Scientist: How does the starting design sit on its target, a bacterial GIY-YIG nuclease family protein?

Target: MEKLIQNETDKLISDWKNRKDNLDGLIYLMFTKENDKVIPLYIGKTETIGKGDRNLSVNIKNLHTDFSKFARWGDGYSYHIGDLSAVVLTDHQENKINKKYTDWATSLFQKFPTNSPKLKQEVYFWTKAWGKDDIGIWNDFGKTRLTFLEYLMIGVASSVFPKALLNREGQNRG

Starting minibinder: QDRFKEILDGIDDDDNSEEIEKFKKQALEMYSKFVKKFPTIEAREKELQKFLSRLIYEEDKNYTKI

Computed backbone of the complex, before any changes:
């Protein structure tokens, strides 16, 4: 998983360094399979450019220095960006527990809190450096920018897989 | 539609700017068009699988087991 994230993040950094401004960021998907059918579990993004004048986002800088911070979770993995470890591991900080990661842990892990976390099923991770010219969720839309892509993917996936998708109504915004 | 709006409001972005709210409104409008064009769950699932299969299995195969 780190190699995959590193390869796609290096594309973003190269695009940014060379001032091509073609790659918006990373689009990513956590999913399970039923045979060849893809069952989305979580959809997210990480933008190349952060706040201010053409600076790299904090998330891309952090990934470049330590790729384990992005998508490590499950059987002894370090946590991705967020406080999932605070819910899953026995030695958590109570002030970092939130409903989003409690709902994630309930869906993904056999038992928590635990010092030996185990997933309920095999989970896969997909990511892509997403460009301005990349084609979005259905052909009639054509080219789709990263933020718009993420929101449309969440909308369509939530209508088809309302129980499986971890992106849920308003649960972690408060 | 209200469920999708609540999901959008729950996304962990650091920014509640007018620009992000415009993107959320556009996404909701385009989602509404998608649901009208594909009124059944079966039709929506078929379109989603075409898209996900293209990205995951047919292009760079940029996926791995966790």
């Amino acid at each position: 998983m780190e190699k995959l994230i590193q390869n796609e993040t290096d594309k973003l950094i190269s695009d940014w360094k060379n001032r091509k401004d073609n790659l918006d960021g990373l689009i990513y998907l956590m999913f399970t399979k039923e045979n060849d059918k893809v069952i989305p579990l979580y959809i997210g993004k990480t933008e190349t450019i952060g706040k201010g004048d053409r600076n790299l986002s904090v998330n891309i800088k952090n990934l470049h220095t330590d790729f384990s911070k992005f998508a490590r979770w499950g059987d002894g993995y370090s946590y991705h960006i967020g406080d999932l470890s605070a819910v899953v591991l026995t030695d958590h900080q109570e002030n970092k527990i939130n409903k989003k990661y409690t709902d994630w842990a309930t869906s993904l892990f056999q038992k928590f809190p635990t010092n030996s976390p185990k997933l309920k099923q095999e989970v896969y991770f997909w990511t892509k450096a997403w460009g301005k010219d990349d084609i979005g969720i259905w052909n009639d839309f054509g080219k789709t920018r990263l933020t718009f892509l993420e929101y449309l993917m969440i909308g369509v996936a939530s209508s088809v897989f309302p129980k499986a998708l971890l992106n849920r109504e308003g649960q972690n915004r408060g | 539609q209200d469920r999708f709006k609540e999901i959008l409001d729950g996304i962990d972005d650091d920014d509640n700017s007018e620009e992000i709210e415009k993107f959320k409104k556009q996404a909701l409008e385009m989602y509404s068009k998608f649901v009208k064009k594909f009124p059944t769950i079966e039709a929506r699932e078929k379109e989603l699988q075409k898209f996900l299969s293209r990205l995951i299995y047919e292009e760079d195969k940029n996926y791995t087991k966790i």

Colleague: Binder helices 1 and 2 cover the target helix bearing Phe148, Tyr151 and Val156. Helix 3 reaches target Val38, Trp126 and Trp130, and the binder's tail pairs with a target strand at Val123 and Phe125. All structures here are computer models, and binding effects are predicted from their interfaces rather than measured.

Scientist: What do p.Met30Lys, p.Tyr31Phe and p.Leu55Gln do to the binder?

Colleague: Predicted binding is stronger, so this design becomes the reference, the best so far. In helix 2, Lys30 keeps target Phe141 and Leu152 but loses Phe148, while Phe31 still covers target Gly155 and Val156. In helix 3, Gln55 retains both target tryptophans and adds a hydrogen bond to target Lys128. Binder Asp12 also gains a salt bridge to target Lys45 and a hydrogen bond to Tyr151. These polar links may explain the gain.

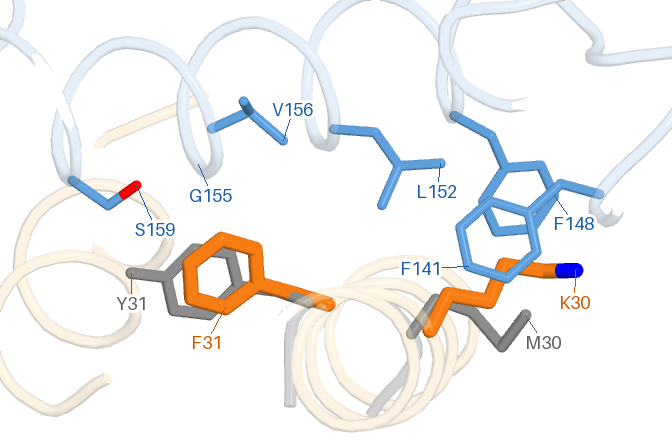
p.Tyr31Phe and p.Met30Lys near target Phe141, Leu152 and Val156, with old side chains gray, new ones orange and target residues blue. These views use one predicted model apiece and draw its polar contacts as dashes; the text counts only contacts that most of the models share.

Scientist: Building on that, what about p.Phe38Trp and p.Lys65Ile?

Colleague: They are predicted to weaken binding greatly. Binder loop position 38 touches target Trp138 with either ring. In the tail, Ile65 still rests on target Glu122 and Tyr124, but cannot form lysine's salt bridge to Glu122, a plausible cost.

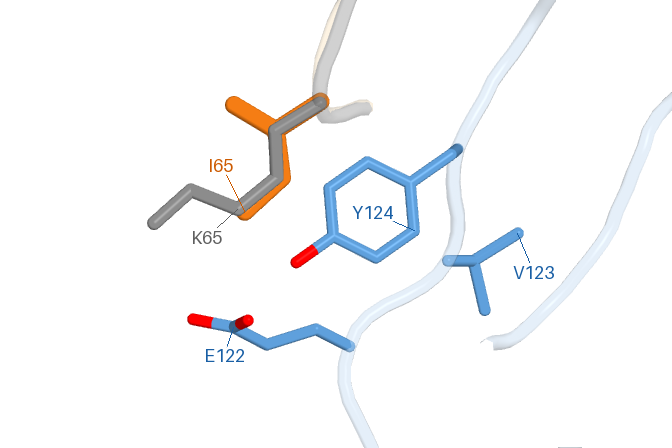
p.Lys65Ile beside target Glu122, Val123 and Tyr124.

Scientist: And p.Phe38Asn with p.Ile56Leu?

Colleague: Predicted binding is stronger, and both substitutions join the reference. Asn38 only grazes target Trp138, so a ring there seems dispensable. Leu56, in helix 3, fills isoleucine's hydrophobic site against target Phe31, Val38 and Trp126. The benefit may be indirect, as binder Arg44 and Glu47 now reach target Ser159 and Trp138, respectively.

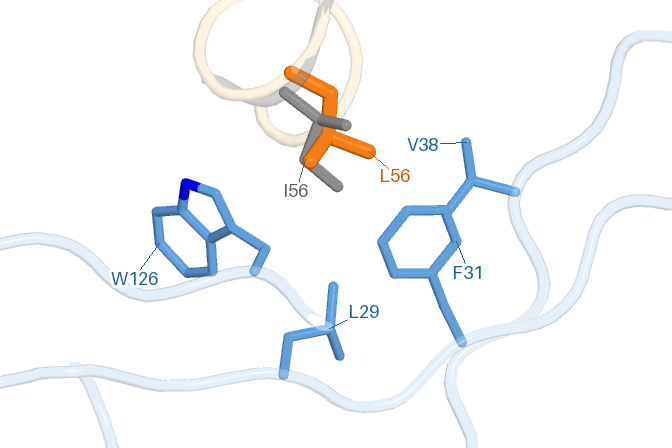
p.Ile56Leu among target Leu29, Phe31, Val38 and Trp126.

Scientist: How do p.Ile11Asn and p.Phe34Met fare?

Colleague: Much weaker binding is predicted. In the binder's first loop, polar Asn11 gives up isoleucine's contact with target Tyr151, and neighbouring Asp12 loses its salt bridge. Met34, in helix 2, keeps target Trp138 and Val156 but loses Phe141. Both aromatic patches probably suffer from poorer cover.

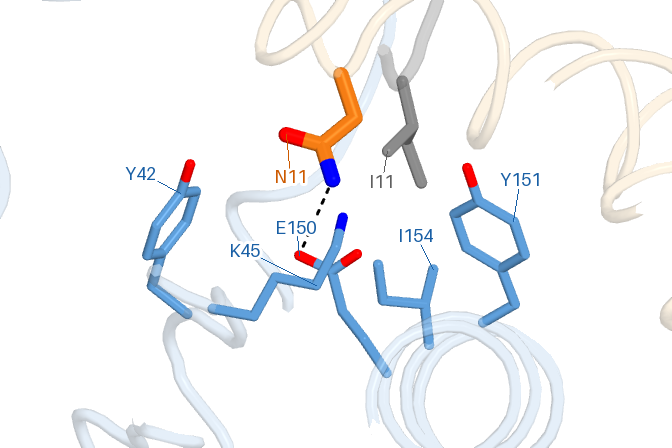
p.Ile11Asn with target Tyr42, Lys45 and Tyr151.

Scientist: What of p.Asp12Ala, p.Lys50Gln and p.Glu59Ala?

Colleague: The trio is predicted to weaken binding sharply. Alanine removes the bonds from binder Asp12 to target Lys45 and Tyr151, and the salt bridge from binder loop residue Glu59 to target Lys128. Binder Lys50 only brushes the target in the reference, making the lost acids likelier causes.

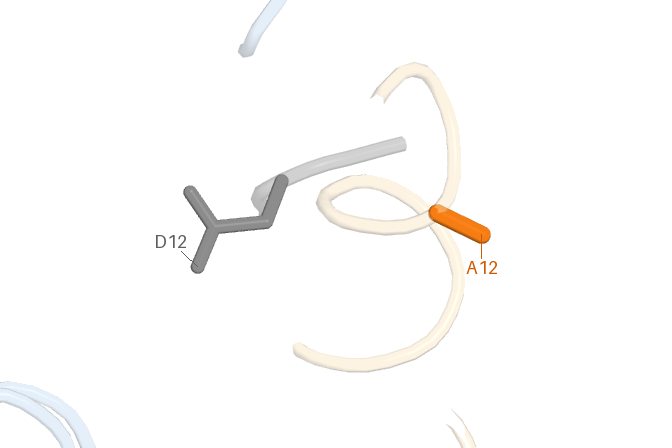
p.Asp12Ala, with the old binder laid onto the new pose and no target residue near enough to draw.

Scientist: Suppose we take p.Glu6Gln, p.Phe34His and p.Glu59Val.

Colleague: Predicted binding is far weaker. Gln6, in helix 1, leaves target Glu169, and Val59 cannot bridge to target Lys128. The smaller, more polar His34 hardly reaches target Trp138 and loses Phe141 and Val156. The pose also shifts, perhaps for want of that hydrophobic anchor.

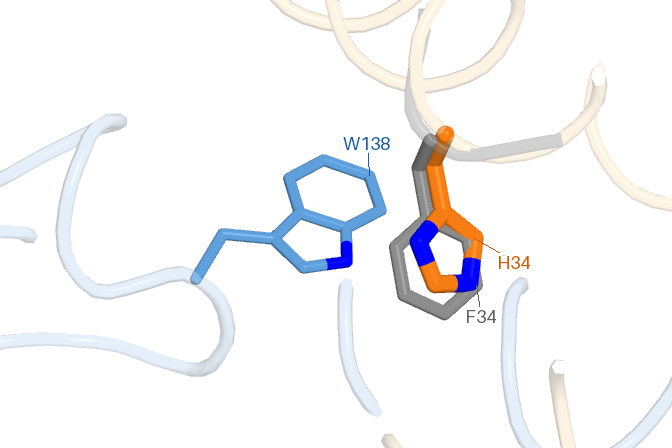
p.Phe34His near target Trp138, with the old binder laid onto the new pose.

Scientist: What happens with p.Gln26Asn, p.Phe31Tyr and p.Arg54Glu?

Colleague: They weaken predicted binding considerably. The shorter Asn26, in helix 2, loses target Phe148. Tyr31, a return to the starting residue, trades target Val156 for Leu152. In helix 3, Glu54 cannot donate arginine's hydrogen bonds to the backbone of target Ile135 and Gly136, which may matter most.

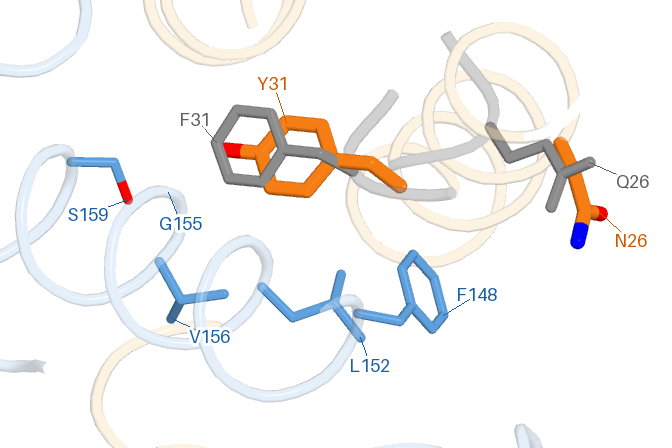
p.Phe31Tyr and p.Gln26Asn near target Phe148, Leu152, Gly155 and Val156.

Scientist: And p.Ile11Phe alongside p.Ile41Leu?

Colleague: Binding is predicted to be much weaker. Phe11 keeps target Tyr151 and adds Glu150 and Ile154, but binder Asp12 loses its bonds. Leu41, in helix 3, loosens contact with target Val160. Both replacements of binder Ile11 coincide with losing Asp12's salt bridge, so isoleucine may help position that loop.

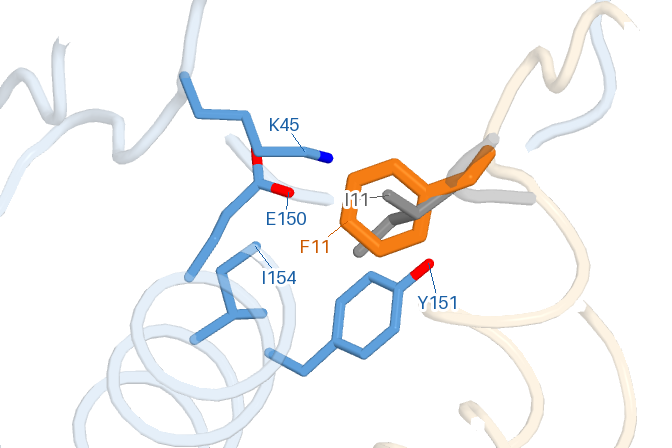
p.Ile11Phe with target Lys45, Glu150, Tyr151 and Ile154.

Scientist: How about p.Gln26Arg and p.Glu45Arg?

Colleague: Predicted binding is substantially weaker. Arg26 moves from target Phe148 to Phe141, and Arg45, in helix 3, hydrogen-bonds to the backbone of target Val160. However, reversing the charge at 45 removes the salt bridge to target Lys37, which the new contacts apparently fail to offset.

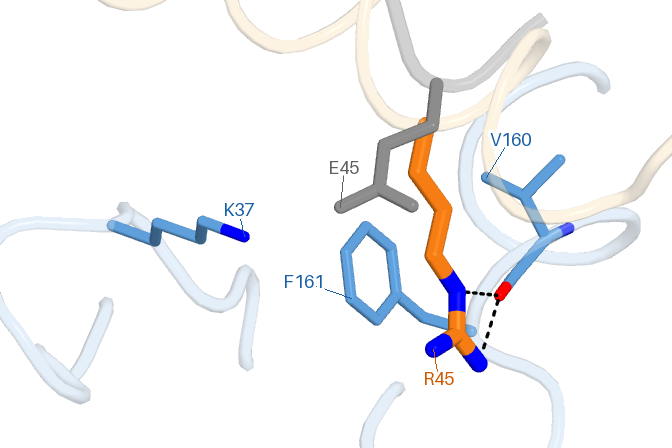
p.Glu45Arg beside target Lys37, Val160 and Phe161.

Scientist: What comes of p.Lys37Glu with p.Arg44Ala?

Colleague: These are predicted to weaken binding severely. In the reference, binder Lys37 lies against target Trp138 and binder Arg44 hydrogen-bonds to target Ser159. Those long side chains may steady the interface, but the new placement is too uncertain to show what goes wrong.

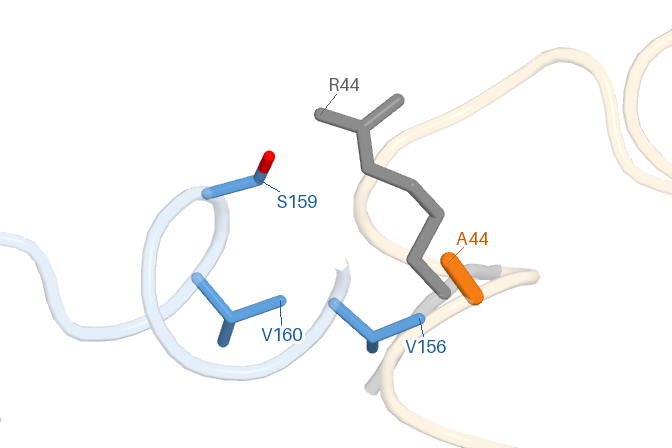
p.Arg44Ala near target Val156, Ser159 and Val160.

Scientist: And p.Glu6Leu plus p.Gln49Asn?

Colleague: Weaker binding is predicted. Leu6 contacts target Gly170 instead of Glu169. In helix 3, Asn49 loses glutamine's hydrogen bond to the backbone of target Val38, probably because the same amide sits on a shorter stalk.

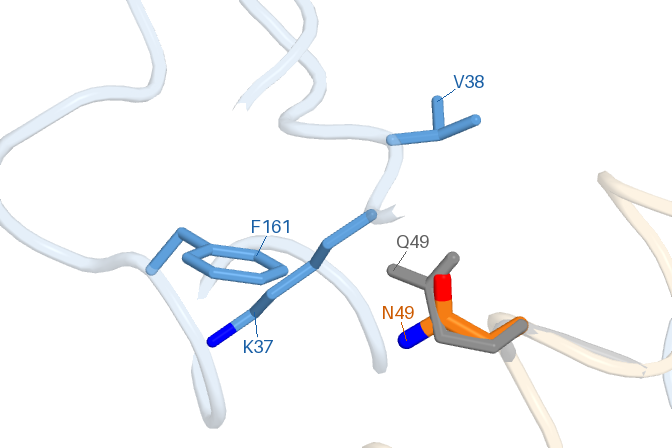
p.Gln49Asn near target Lys37, Val38 and Phe161.

Scientist: What about p.Asp12Glu, p.Glu47Asn and p.Leu48Ile?

Colleague: Together they weaken predicted binding markedly. Glu12 keeps aspartate's charge but none of its contacts, suggesting that length matters too. In helix 3, Asn47 scarcely reaches target Trp138, while Ile48 keeps target Val156 and Ala157 but swaps Phe161 for Ile137.

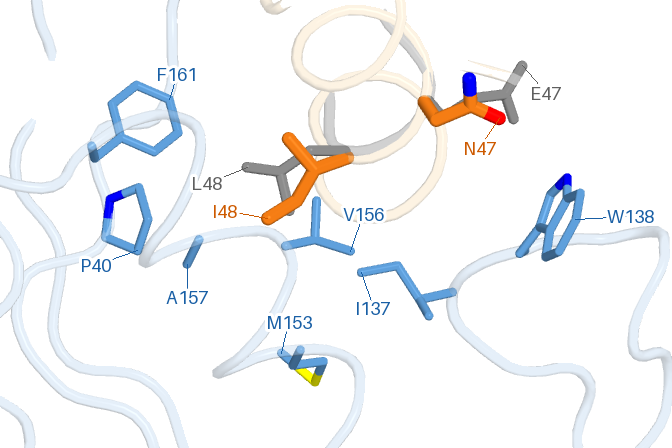
p.Leu48Ile and p.Glu47Asn with target Ile137, Trp138, Val156 and Phe161.

Scientist: How do p.Phe23Gln, p.Ala27Val and p.Tyr63Thr compare with the reference?

Colleague: Predicted binding is far weaker. In helix 2, Gln23 still touches target Phe148, and Val27 adds target Phe148 and Leu152. In the tail, Thr63 keeps only target Phe31, whereas tyrosine also spans Lys33, Tyr124 and Trp126. Losing that broad ring is a likely cost, though binder Asp12's bonds vanish too.

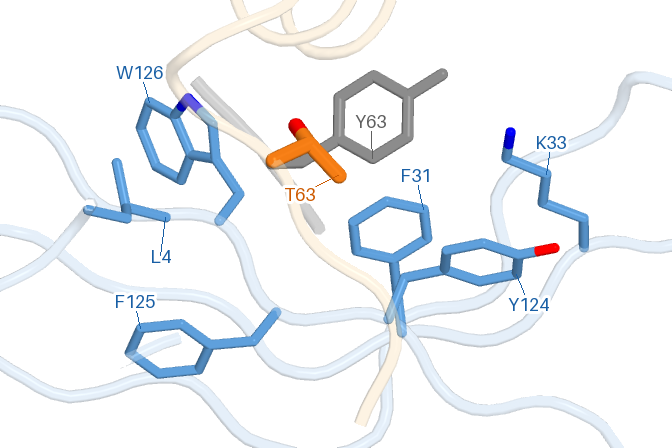
p.Tyr63Thr among target Phe31, Lys33, Tyr124 and Trp126.

Scientist: And p.Lys30Glu, p.Glu47Val and p.Tyr57Phe?

Colleague: This combination is predicted to weaken binding. Glu30 trades target Leu152 for Phe148, Val47 mostly loses target Trp138, and Phe57, in helix 3, keeps target Val38. Binder Asp13 takes over Asp12's bonds. As with asparagine, the shorter side chain at 47 may cost packing.

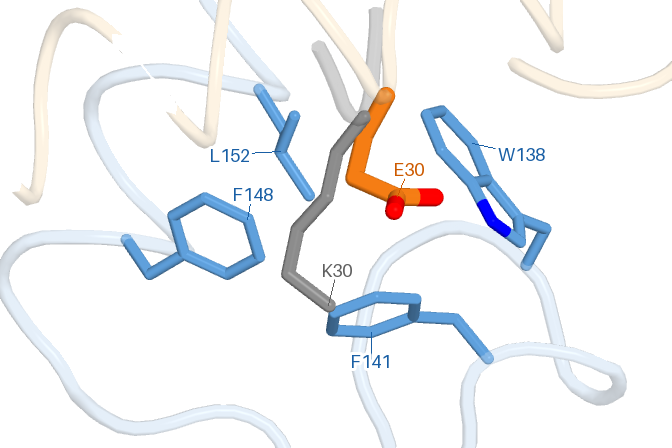
p.Lys30Glu near target Trp138, Phe141, Phe148 and Leu152.

Scientist: What do p.Gln49Leu, p.Phe51Tyr and p.Gln55Lys give?

Colleague: Much weaker predicted binding. Leu49 stays against target Val38 without the backbone hydrogen bond. Tyr51 loses phenylalanine's contacts with target Trp130, Leu149 and Met153, perhaps because its hydroxyl suits that greasy pocket poorly. Lys55 loses the hydrogen bond to target Lys128, whose charge it now shares.

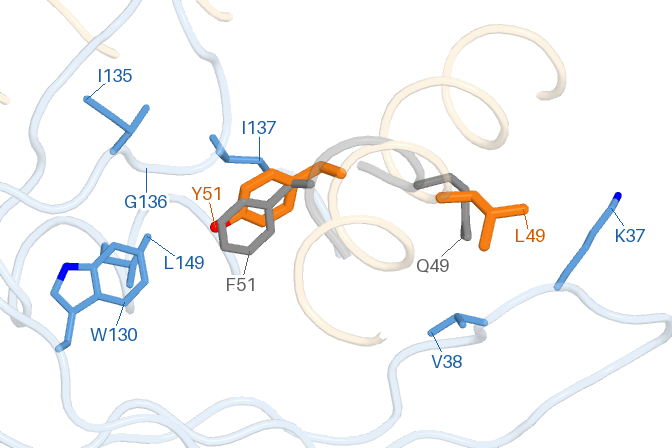
p.Phe51Tyr and p.Gln49Leu with target Val38, Trp130, Ile137 and Leu149.

Scientist: And p.Arg44Phe with p.Glu45Trp?

Colleague: They are predicted to weaken binding greatly. Aromatic rings replace the binder's charged partners for target Ser159 and Lys37. Losing those polar links may be responsible, but no reliable pose emerges to confirm it.

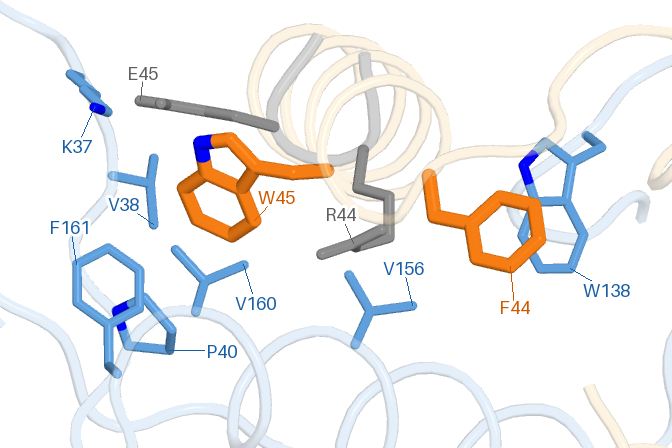
p.Glu45Trp and p.Arg44Phe near target Lys37, Trp138, Val160 and Phe161.

Scientist: Which design is best overall?

Colleague: The one carrying p.Met30Lys, p.Tyr31Phe, p.Phe38Asn, p.Leu55Gln and p.Ile56Leu. Its predicted binding is far stronger than the starting design's, and its interface is confidently modelled.

Final minibinder: QDRFKEILDGIDDDDNSEEIEKFKKQALEKFSKFVKKNPTIEAREKELQKFLSRQLYEEDKNYTKI

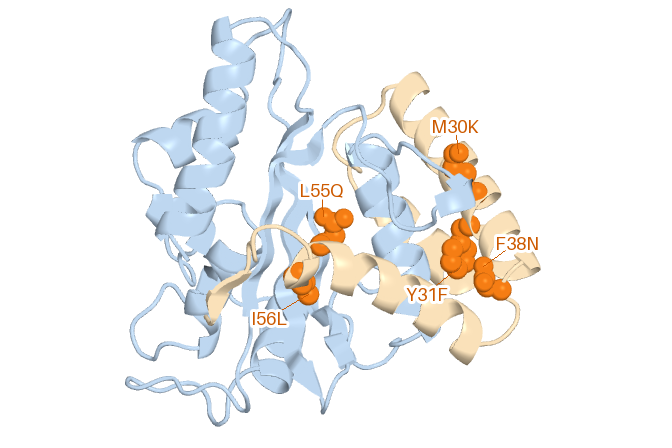
The final complex, with the target pale blue, the binder pale orange and side chains that differ from the start as orange spheres.

Scientist: So what does this target want?

Colleague: Substitutions come in groups, so individual roles are inferred. The predictions favor well-fitted hydrophobic side chains on the binder: Ile11 on target Tyr151, Phe31 and Phe34 around target Val156, Leu48 on target Phe161, Phe51 by target Met153, and Leu56 and Tyr63 on target Phe31 and Trp126.

Around these, they favor binder acids Asp12, Glu45 and Glu59 facing target Lys45, Lys37 and Lys128, respectively, and binder Lys65 facing target Glu122. Binder Arg44, Gln49, Arg54 and Gln55 supply hydrogen bonds, and the tail keeps its strand pairing.

They disfavor removing or reversing paired charges, shortening side chains that must reach a partner, putting polar groups on the hydrophobic anchors, and adding bulk that gains contacts at the expense of nearby bonds.